# Designing a minibinder against protein aardvark

The starting design is an 83-residue helical minibinder, which sits with its first and third helices against a largely helical face of protein aardvark from Anaeramoeba ignava, possibly just one domain of that protein. All structures and binding outcomes here come from computer prediction, not from measurement.

Target sequence: MENKEKEIEKEIKEILKSLQKENEKEISIQKIFEIMKQFPLNETIQETGFLIFKKILDRNEHKEKILKEFENEIETIIKTMNNFPNNESIQFIGCISFGQMKSQNQKKKATDTVIKSMNNFPNNQFIQADGCITLGDVGFRNEKKSK

Starting binder: MESELERIREIAERAIKLIEKSDALGLTEEEADELIEELEEIIEKPEEPSKKLDRLFKIIKGLAEIMGIVENSPEFLENFVEN

Backbone model:
Amino acid sequence: MENKEKEIEKEIKEILKSLQKENEKEISIQKIFEIMKQFPLNETIQETGFLIFKKILDRNEHKEKILKEFENEIETIIKTMNNFPNNESIQFIGCISFGQMKSQNQKKKATDTVIKSMNNFPNNQFIQADGCITLGDVGFRNEKKSK
Amino acid sequence: MESELERIREIAERAIKLIEKSDALGLTEEEADELIEELEEIIEKPEEPSKKLDRLFKIIKGLAEIMGIVENSPEFLENFVEN
Repeated sequence: MENKEKEIEKEIKEILKSLQKENEKEISIQKIFEIMKQFPLNETIQETGFLIFKKILDRNEHKEKILKEFENEIETIIKTMNNFPNNESIQFIGCISFGQMKSQNQKKKATDTVIKSMNNFPNNQFIQADGCITLGDVGFRNEKKSK
Repeated sequence: MESELERIREIAERAIKLIEKSDALGLTEEEADELIEELEEIIEKPEEPSKKLDRLFKIIKGLAEIMGIVENSPEFLENFVEN
């Protein structure tokens, strides 16, 4: 188990490294999600997977197709963010992906996770902006509760 | 940097759409117009990217407070109309 996990860590890191050298390289988003699902508590694998997603999201072409793949895997994205609430890169990239998604039904699933992320990182400008926009898109309003 | 300016523009434009689209924010029409005008200035006027980002961030935090995402602060609401 540990040897297999370390081999997968190396593999996903090499994928990220290749994208840093060749920004337009074709990468299977589904494969990255499959790797992340196998090791949901491995912070290195989860963060590296999200960094790969950030590189892919920075592209302007085929963005609708890419975002649909992310929407189909939104439960995995949410789970990773909930497992690593203090990992700023994971929270930042999760919020960016939610902010760009078009499906209101999928965005609603992220409501609690986005709120937690924004409260954990009040000075991260992208977490605040993409989080606020995500919650605005789904019509979020929090009534002030009495004690 | 030019990519930083483009990101600032994108965020400001999305904030404008949020304000225009959401009567539920509890903003008066005057407050909404003032925020939109400041966001448009952030987009249009030449300014250092760091200053644009600071102005933008203040607006975003205020919106988050109005929406009840974070704890309300009267200081943040007053800062919406400041310079």

On the binder's first helix, Arg7 and Arg14 form salt bridges with the target's Asp130, while Ile11 and Leu18 add nonpolar contacts. On the third, Leu53, Phe57 and Ile60 lie along the target from Asn123 to Ala129. The binder's Met67, Gly68 and Ile69 lie farther along, near the target's loop at Phe140 to Asn142.

Each candidate makes one replacement in the template, meaning the best design so far, and is compared with it.

1. Can Leu53→Asn be regarded as beneficial for engaging the target? Result: No, it is predicted to be inconsequential. Leucine on the binder's third helix rests against the target's Gln125, and asparagine does the same. That polar partner apparently does not demand a hydrophobic neighbour. The template keeps leucine.

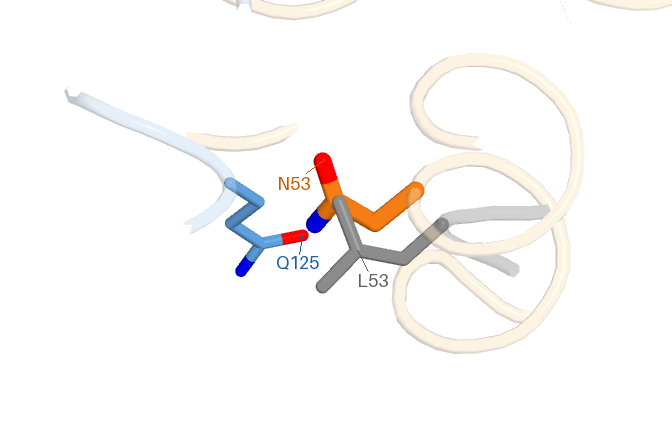
Leu53→Asn beside the target's Gln125, with the old side chain in gray, the new one in orange and target residues in blue. These views use one predicted model apiece and draw its polar contacts as dashes; only those that persist from model to model count as bonds in the text.

2. Would the Leu18→Phe variant lose grip on the target? Result: Yes, its predicted grip loosens. Leu18, on the first helix, lies against the target's Gly136, and with phenylalanine the binder has no reliable placement. Glycine lets a neighbouring helix approach closely, perhaps too closely for a rigid ring. Leucine stays.

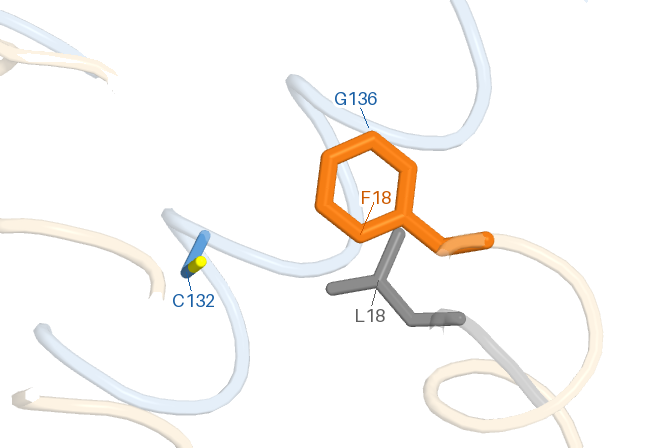
Leu18→Phe with the target's Cys132 and Gly136.

3. In the model, does Ile60→Phe tighten or loosen the complex? Result: Neither; the modelled complex holds about as well. Isoleucine on the third helix contacts the target's Gln128 and Ala129. The ring also reaches Cys132 and Ile133, and the binder's Ile69 picks up the target's Ile115. Broader contact brings no clear gain, so isoleucine stays.

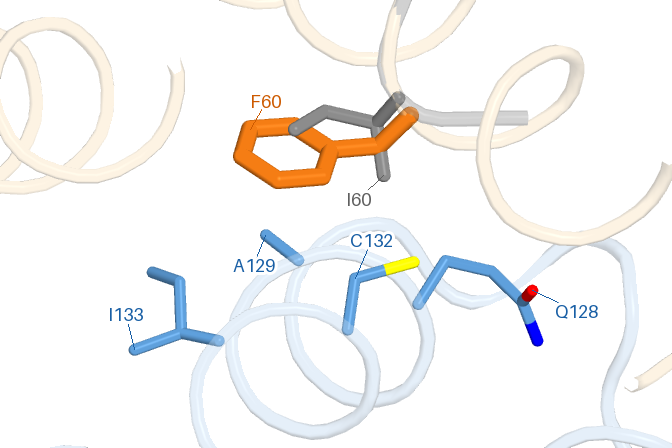
Ile60→Phe with the target's Gln128, Ala129, Cys132 and Ile133.

4. Good or bad for binding: Ile69→Phe? Result: Bad, by prediction. From the loop after the third helix, Ile69 nestles against the target's Met118, Leu135 and Phe140, while its backbone hydrogen-bonds to Asn119. The variant has no dependable pose. Both side chains are hydrophobic, so size or shape is the likely obstacle, and the replacement is dropped.

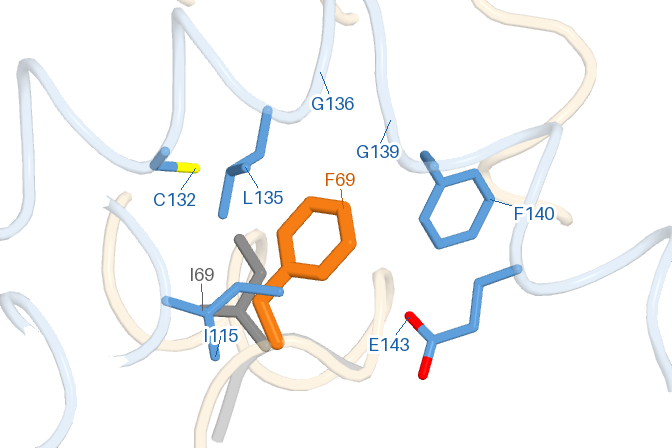
Ile69→Phe amid target residues including Ile115, Leu135 and Phe140.

5. What is the impact of Leu53→Arg on binding strength? Result: Predicted strength is essentially unaffected. Arginine trades leucine's packing for a hydrogen bond to the target's Gln125, whose amide is a natural partner for it. Meanwhile the binder's Ile11 loses contact with the target's Phe126. Gain and loss may cancel, and the template is unchanged.

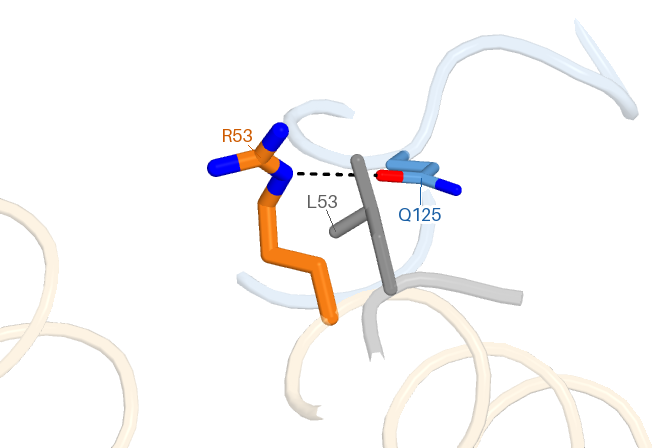
Leu53→Arg beside the target's Gln125.

6. What does Phe57→Trp do to complex formation? Result: Formation is predicted to be disfavoured. Phe57, on the third helix, lies across the target's Asn123, Gln125 and Gln128. With tryptophan, the model cannot place the binder with confidence, possibly because the double ring is too large for this site. Phenylalanine stays.

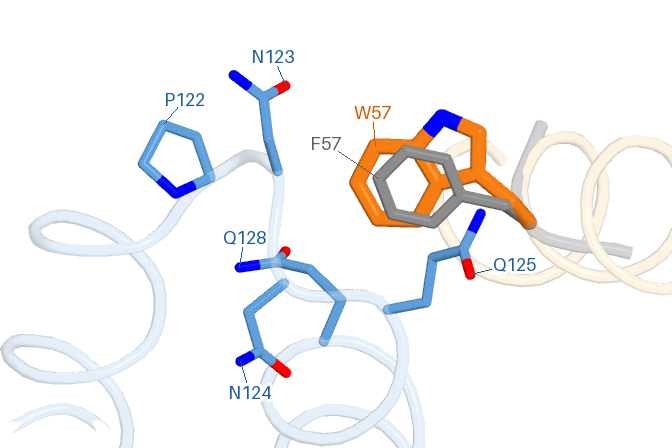
Phe57→Trp with the target's Pro122 through Gln125 and Gln128.

7. Can Arg7→Tyr be considered beneficial for engaging the target? Result: Yes, it is predicted to be beneficial. Arginine on the first helix leans on the target's Phe126 and forms a salt bridge with Asp130. Tyrosine keeps both partners, now meeting Asp130 through a hydrogen bond. The binder's Ile11 loses the target's Phe126 and its Leu53 loses Gln125, but an aromatic ring with a polar tip may suit this mixed surface well enough to compensate. Tyr7 enters the template.

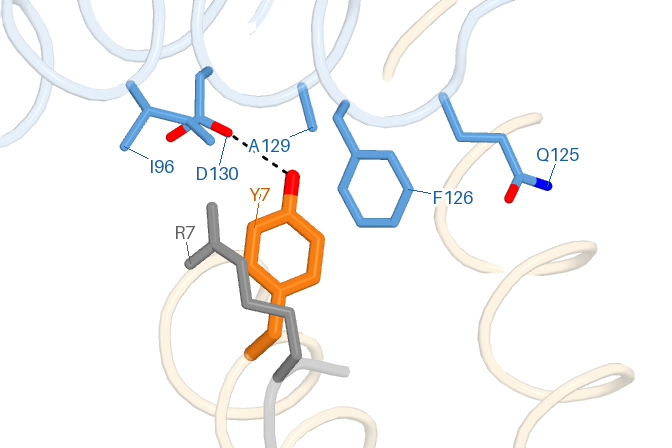
Arg7→Tyr with target residues including Ile96, Phe126 and Asp130.

8. Would the Glu82→Lys variant lose its hold on the target? Result: No, its expected hold stays about the same. Position 82 lies on the fourth helix, where neither residue makes lasting contact with the target. Reversing a charge there seems to matter little, and glutamate stays.

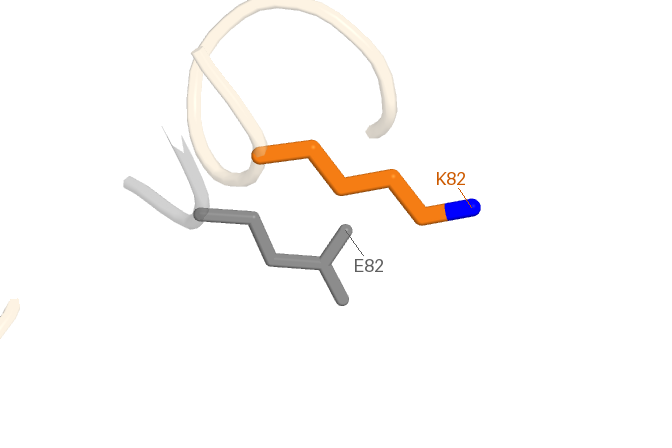
Glu82→Lys, with no target residue near enough to show.

9. Does Glu10→Asp tighten or loosen the modelled complex? Result: It tightens the modelled complex. The replacement shortens an acidic side chain on the first helix while keeping its charge. Neither version touches the target consistently, so the contacts leave this gain unexplained. Asp10 is carried forward.

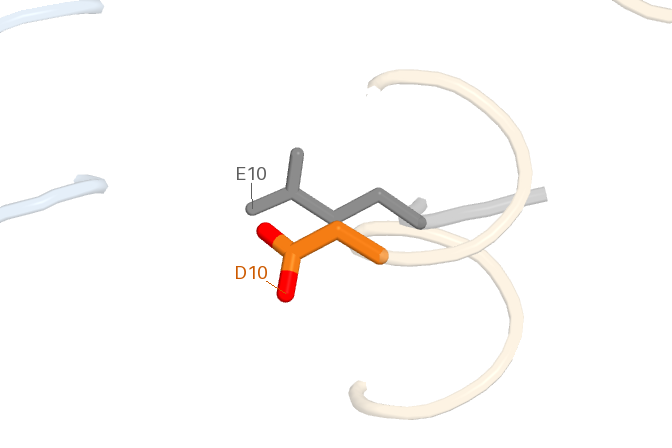
Glu10→Asp, with no target residue within the close-up.

10. Is Asn72→Glu good or bad for binding? Result: Neither, according to the prediction. Asn72, in the loop after the third helix, has no regular target partner, and glutamate only grazes the target's Lys145. Opposite charges attract, but so glancing an encounter probably offers little. The template keeps asparagine.

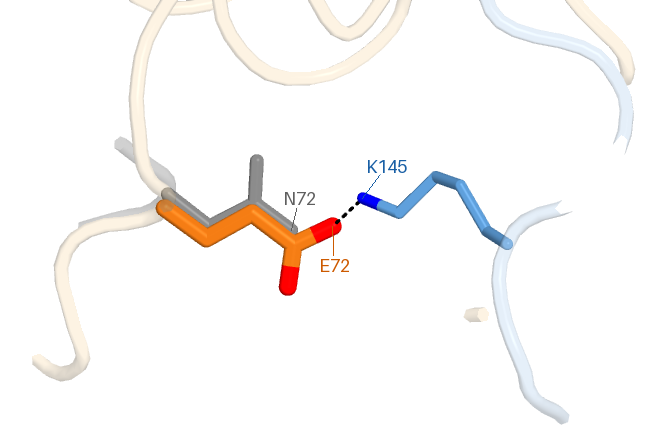
Asn72→Glu near the target's Lys145.

11. How does Leu25→Asp affect binding strength? Result: Predicted strength increases. Leucine, in the loop after the first helix, just brushes the target's Arg141; aspartate has no steady partner, and the binder shifts its pose.

The binder's Arg14, which in the template pairs with the target's Asp137 and sits near the like-charged Lys107, leaves both, regaining its Asp130 salt bridge and packing against Gly99. The binder's Ile11 also meets Asp130, while its Ala24 gives up a backbone hydrogen bond to Arg141. The benefit plausibly comes from this reseating. Asp25 joins the template.

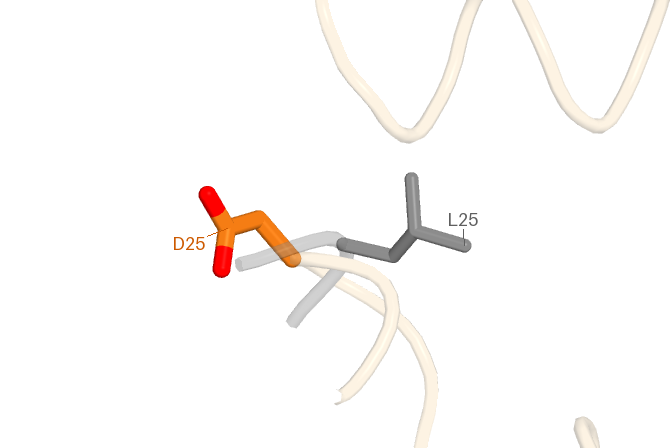
Leu25→Asp, with the old binder laid onto the new pose and no target residue close enough to draw.

12. What is the outcome of Leu35→Lys for complex formation? Result: Formation is predicted to be favoured. On the second helix, neither residue has a steady target contact. Lysine might suit the binder's own surface or overall charge, but the interface supplies no explanation. Lys35 is kept.

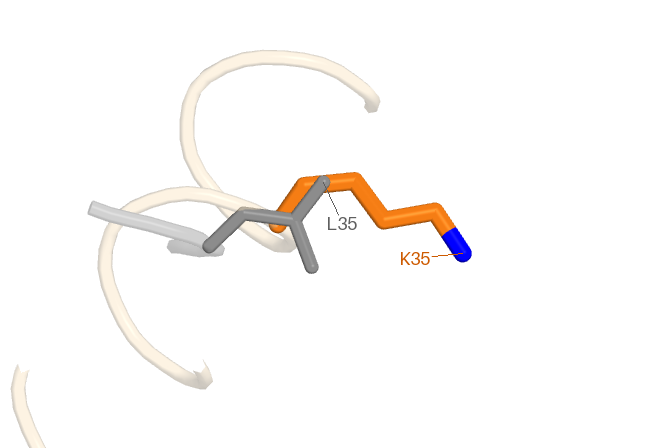
Leu35→Lys, with no target residue nearby.

13. Can Leu53→Val be counted as beneficial for engaging the target? Result: No, it is predicted to be detrimental. Leu53 now rests against the target's Gln125 and Phe126, and valine retains both, so the contacts do not reveal the cause. Asparagine and arginine are tolerated in the starting design, and of these residues only valine branches next to the backbone, which may suit the helix poorly. Leucine stays.

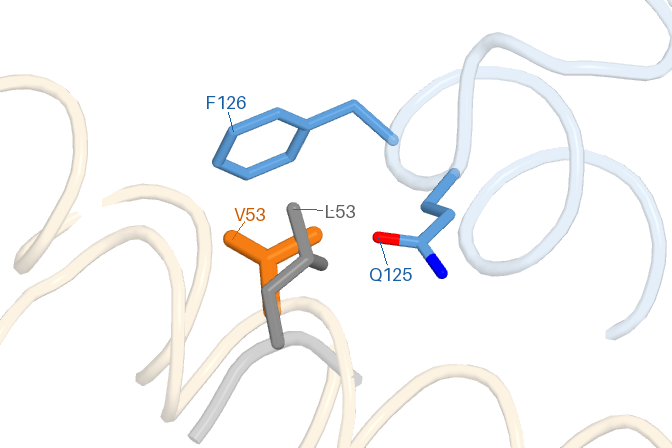
Leu53→Val with the target's Gln125 and Phe126.

14. Would the Ile8→Val variant lose grip on the target? Result: Yes, its grip is expected to loosen. Ile8, on the first helix, reaches the target's Phe126, whereas valine, one carbon smaller, falls short. The binder's Glu4 also loses Phe126, and its Tyr7 loses the target's Lys54 and Asp58, partners it has acquired along the way. New packing by the binder's Ile11 and Phe57 apparently cannot compensate. Isoleucine stays.

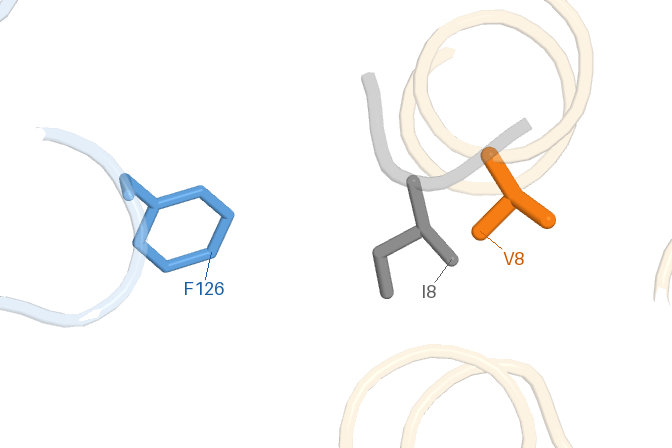
Ile8→Val beside the target's Phe126.

15. In the model, does Glu4→Ser tighten or loosen the complex? Result: It loosens the modelled complex. Early in the first helix, glutamate lies against the target's Phe126, probably using its carbon stem, and the short serine loses that contact. The binder's Tyr7 leaves the target's Lys54, Asp58 and Phe92 for Asp130, and its Glu6 gains a hydrogen bond to the target's Asn60. As with Val8, losing Phe126 accompanies a displaced tyrosine. Glutamate stays.

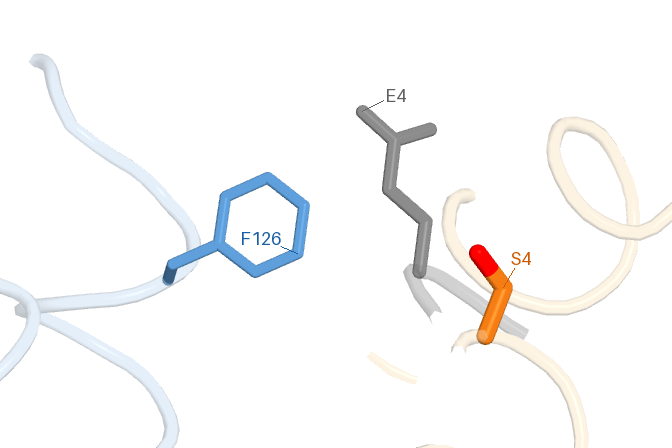
Glu4→Ser beside the target's Phe126.

16. Good or bad for binding: Met67→Glu? Result: Very bad, in the prediction. Met67 ends the third helix and now hydrogen-bonds through its backbone to the target's Arg141. Glutamate might seem a natural partner for arginine, yet no credible pose emerges. Methionine packs against the target's Leu135 in the starting design, so a charge may be unwelcome in this partly nonpolar setting. The replacement is dropped.

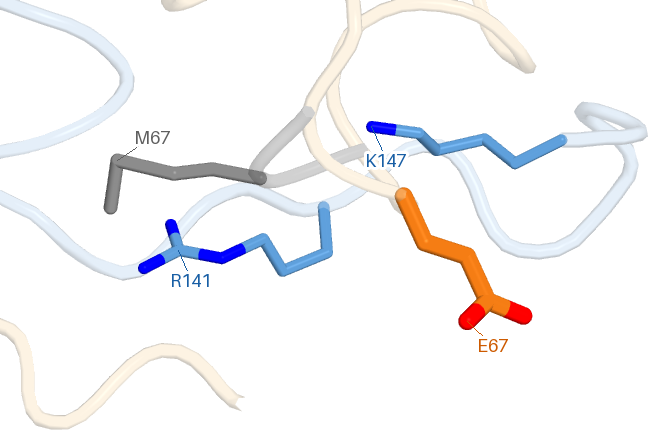
Met67→Glu laid onto the template's pose, with the target's Arg141 and Lys147.

17. What impact does Lys21→Arg have on binding strength? Result: Computed strength is about the same. Lysine on the first helix scarcely reaches the target's Asp137, while arginine forms a salt bridge with it. Competition from water may make that pairing worth little. Lysine stays.

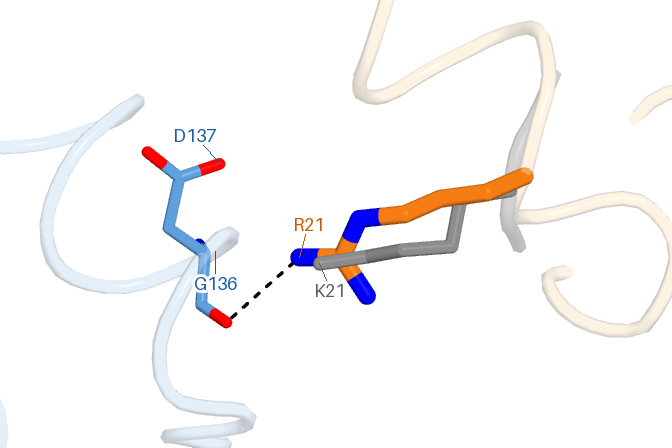
Lys21→Arg with the target's Gly136 and Asp137.

The best design overall is candidate 12, carrying Arg7→Tyr/Glu10→Asp/Leu25→Asp/Leu35→Lys. It is predicted to bind far better than the start, and its interface is modelled with confidence.

Final binder: MESELEYIRDIAERAIKLIEKSDADGLTEEEADEKIEELEEIIEKPEEPSKKLDRLFKIIKGLAEIMGIVENSPEFLENFVEN

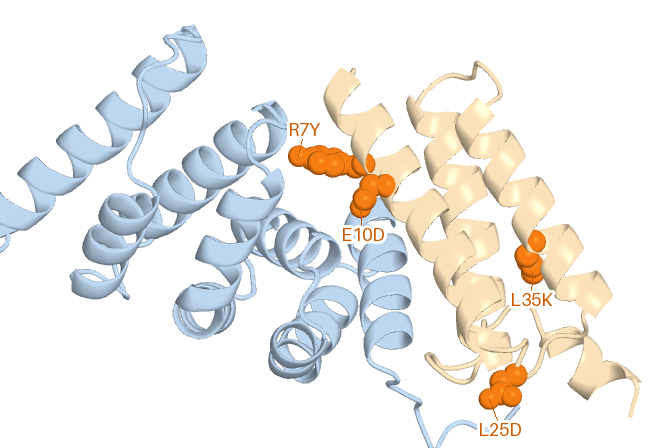
The final complex, with the target in pale blue, the binder in pale orange and side chains that differ from the start as orange spheres.

What, then, does this target want? The predictions favour tyrosine at binder position 7, packing against the target's Lys54, Phe92, Ile96 and Phe126 and hydrogen-bonding to Lys54 and Asp58. They favour side chains long enough to reach Phe126 at binder positions 4 and 8. The binder's Arg14, never itself replaced, supplies a positive charge for the target's Asp130 and a hydrogen bond to Thr134.

The binder's Leu18, Ile60 and Ile69 provide medium-sized hydrophobic side chains along the target's Ala129 to Gly136, and its Phe57 lays a single ring against Gln125 and Gln128. Outside the main contacts, the predictions prefer Asp10, Asp25 and Lys35, although Asp10 ends up near the target's like-charged Asp130.

They disfavour phenylalanine at binder positions 18 and 69, tryptophan at 57, valine at 53, shortening at 4 or 8 and, most strongly, glutamate at 67. An added hydrogen bond or salt bridge does not by itself ensure better predicted binding.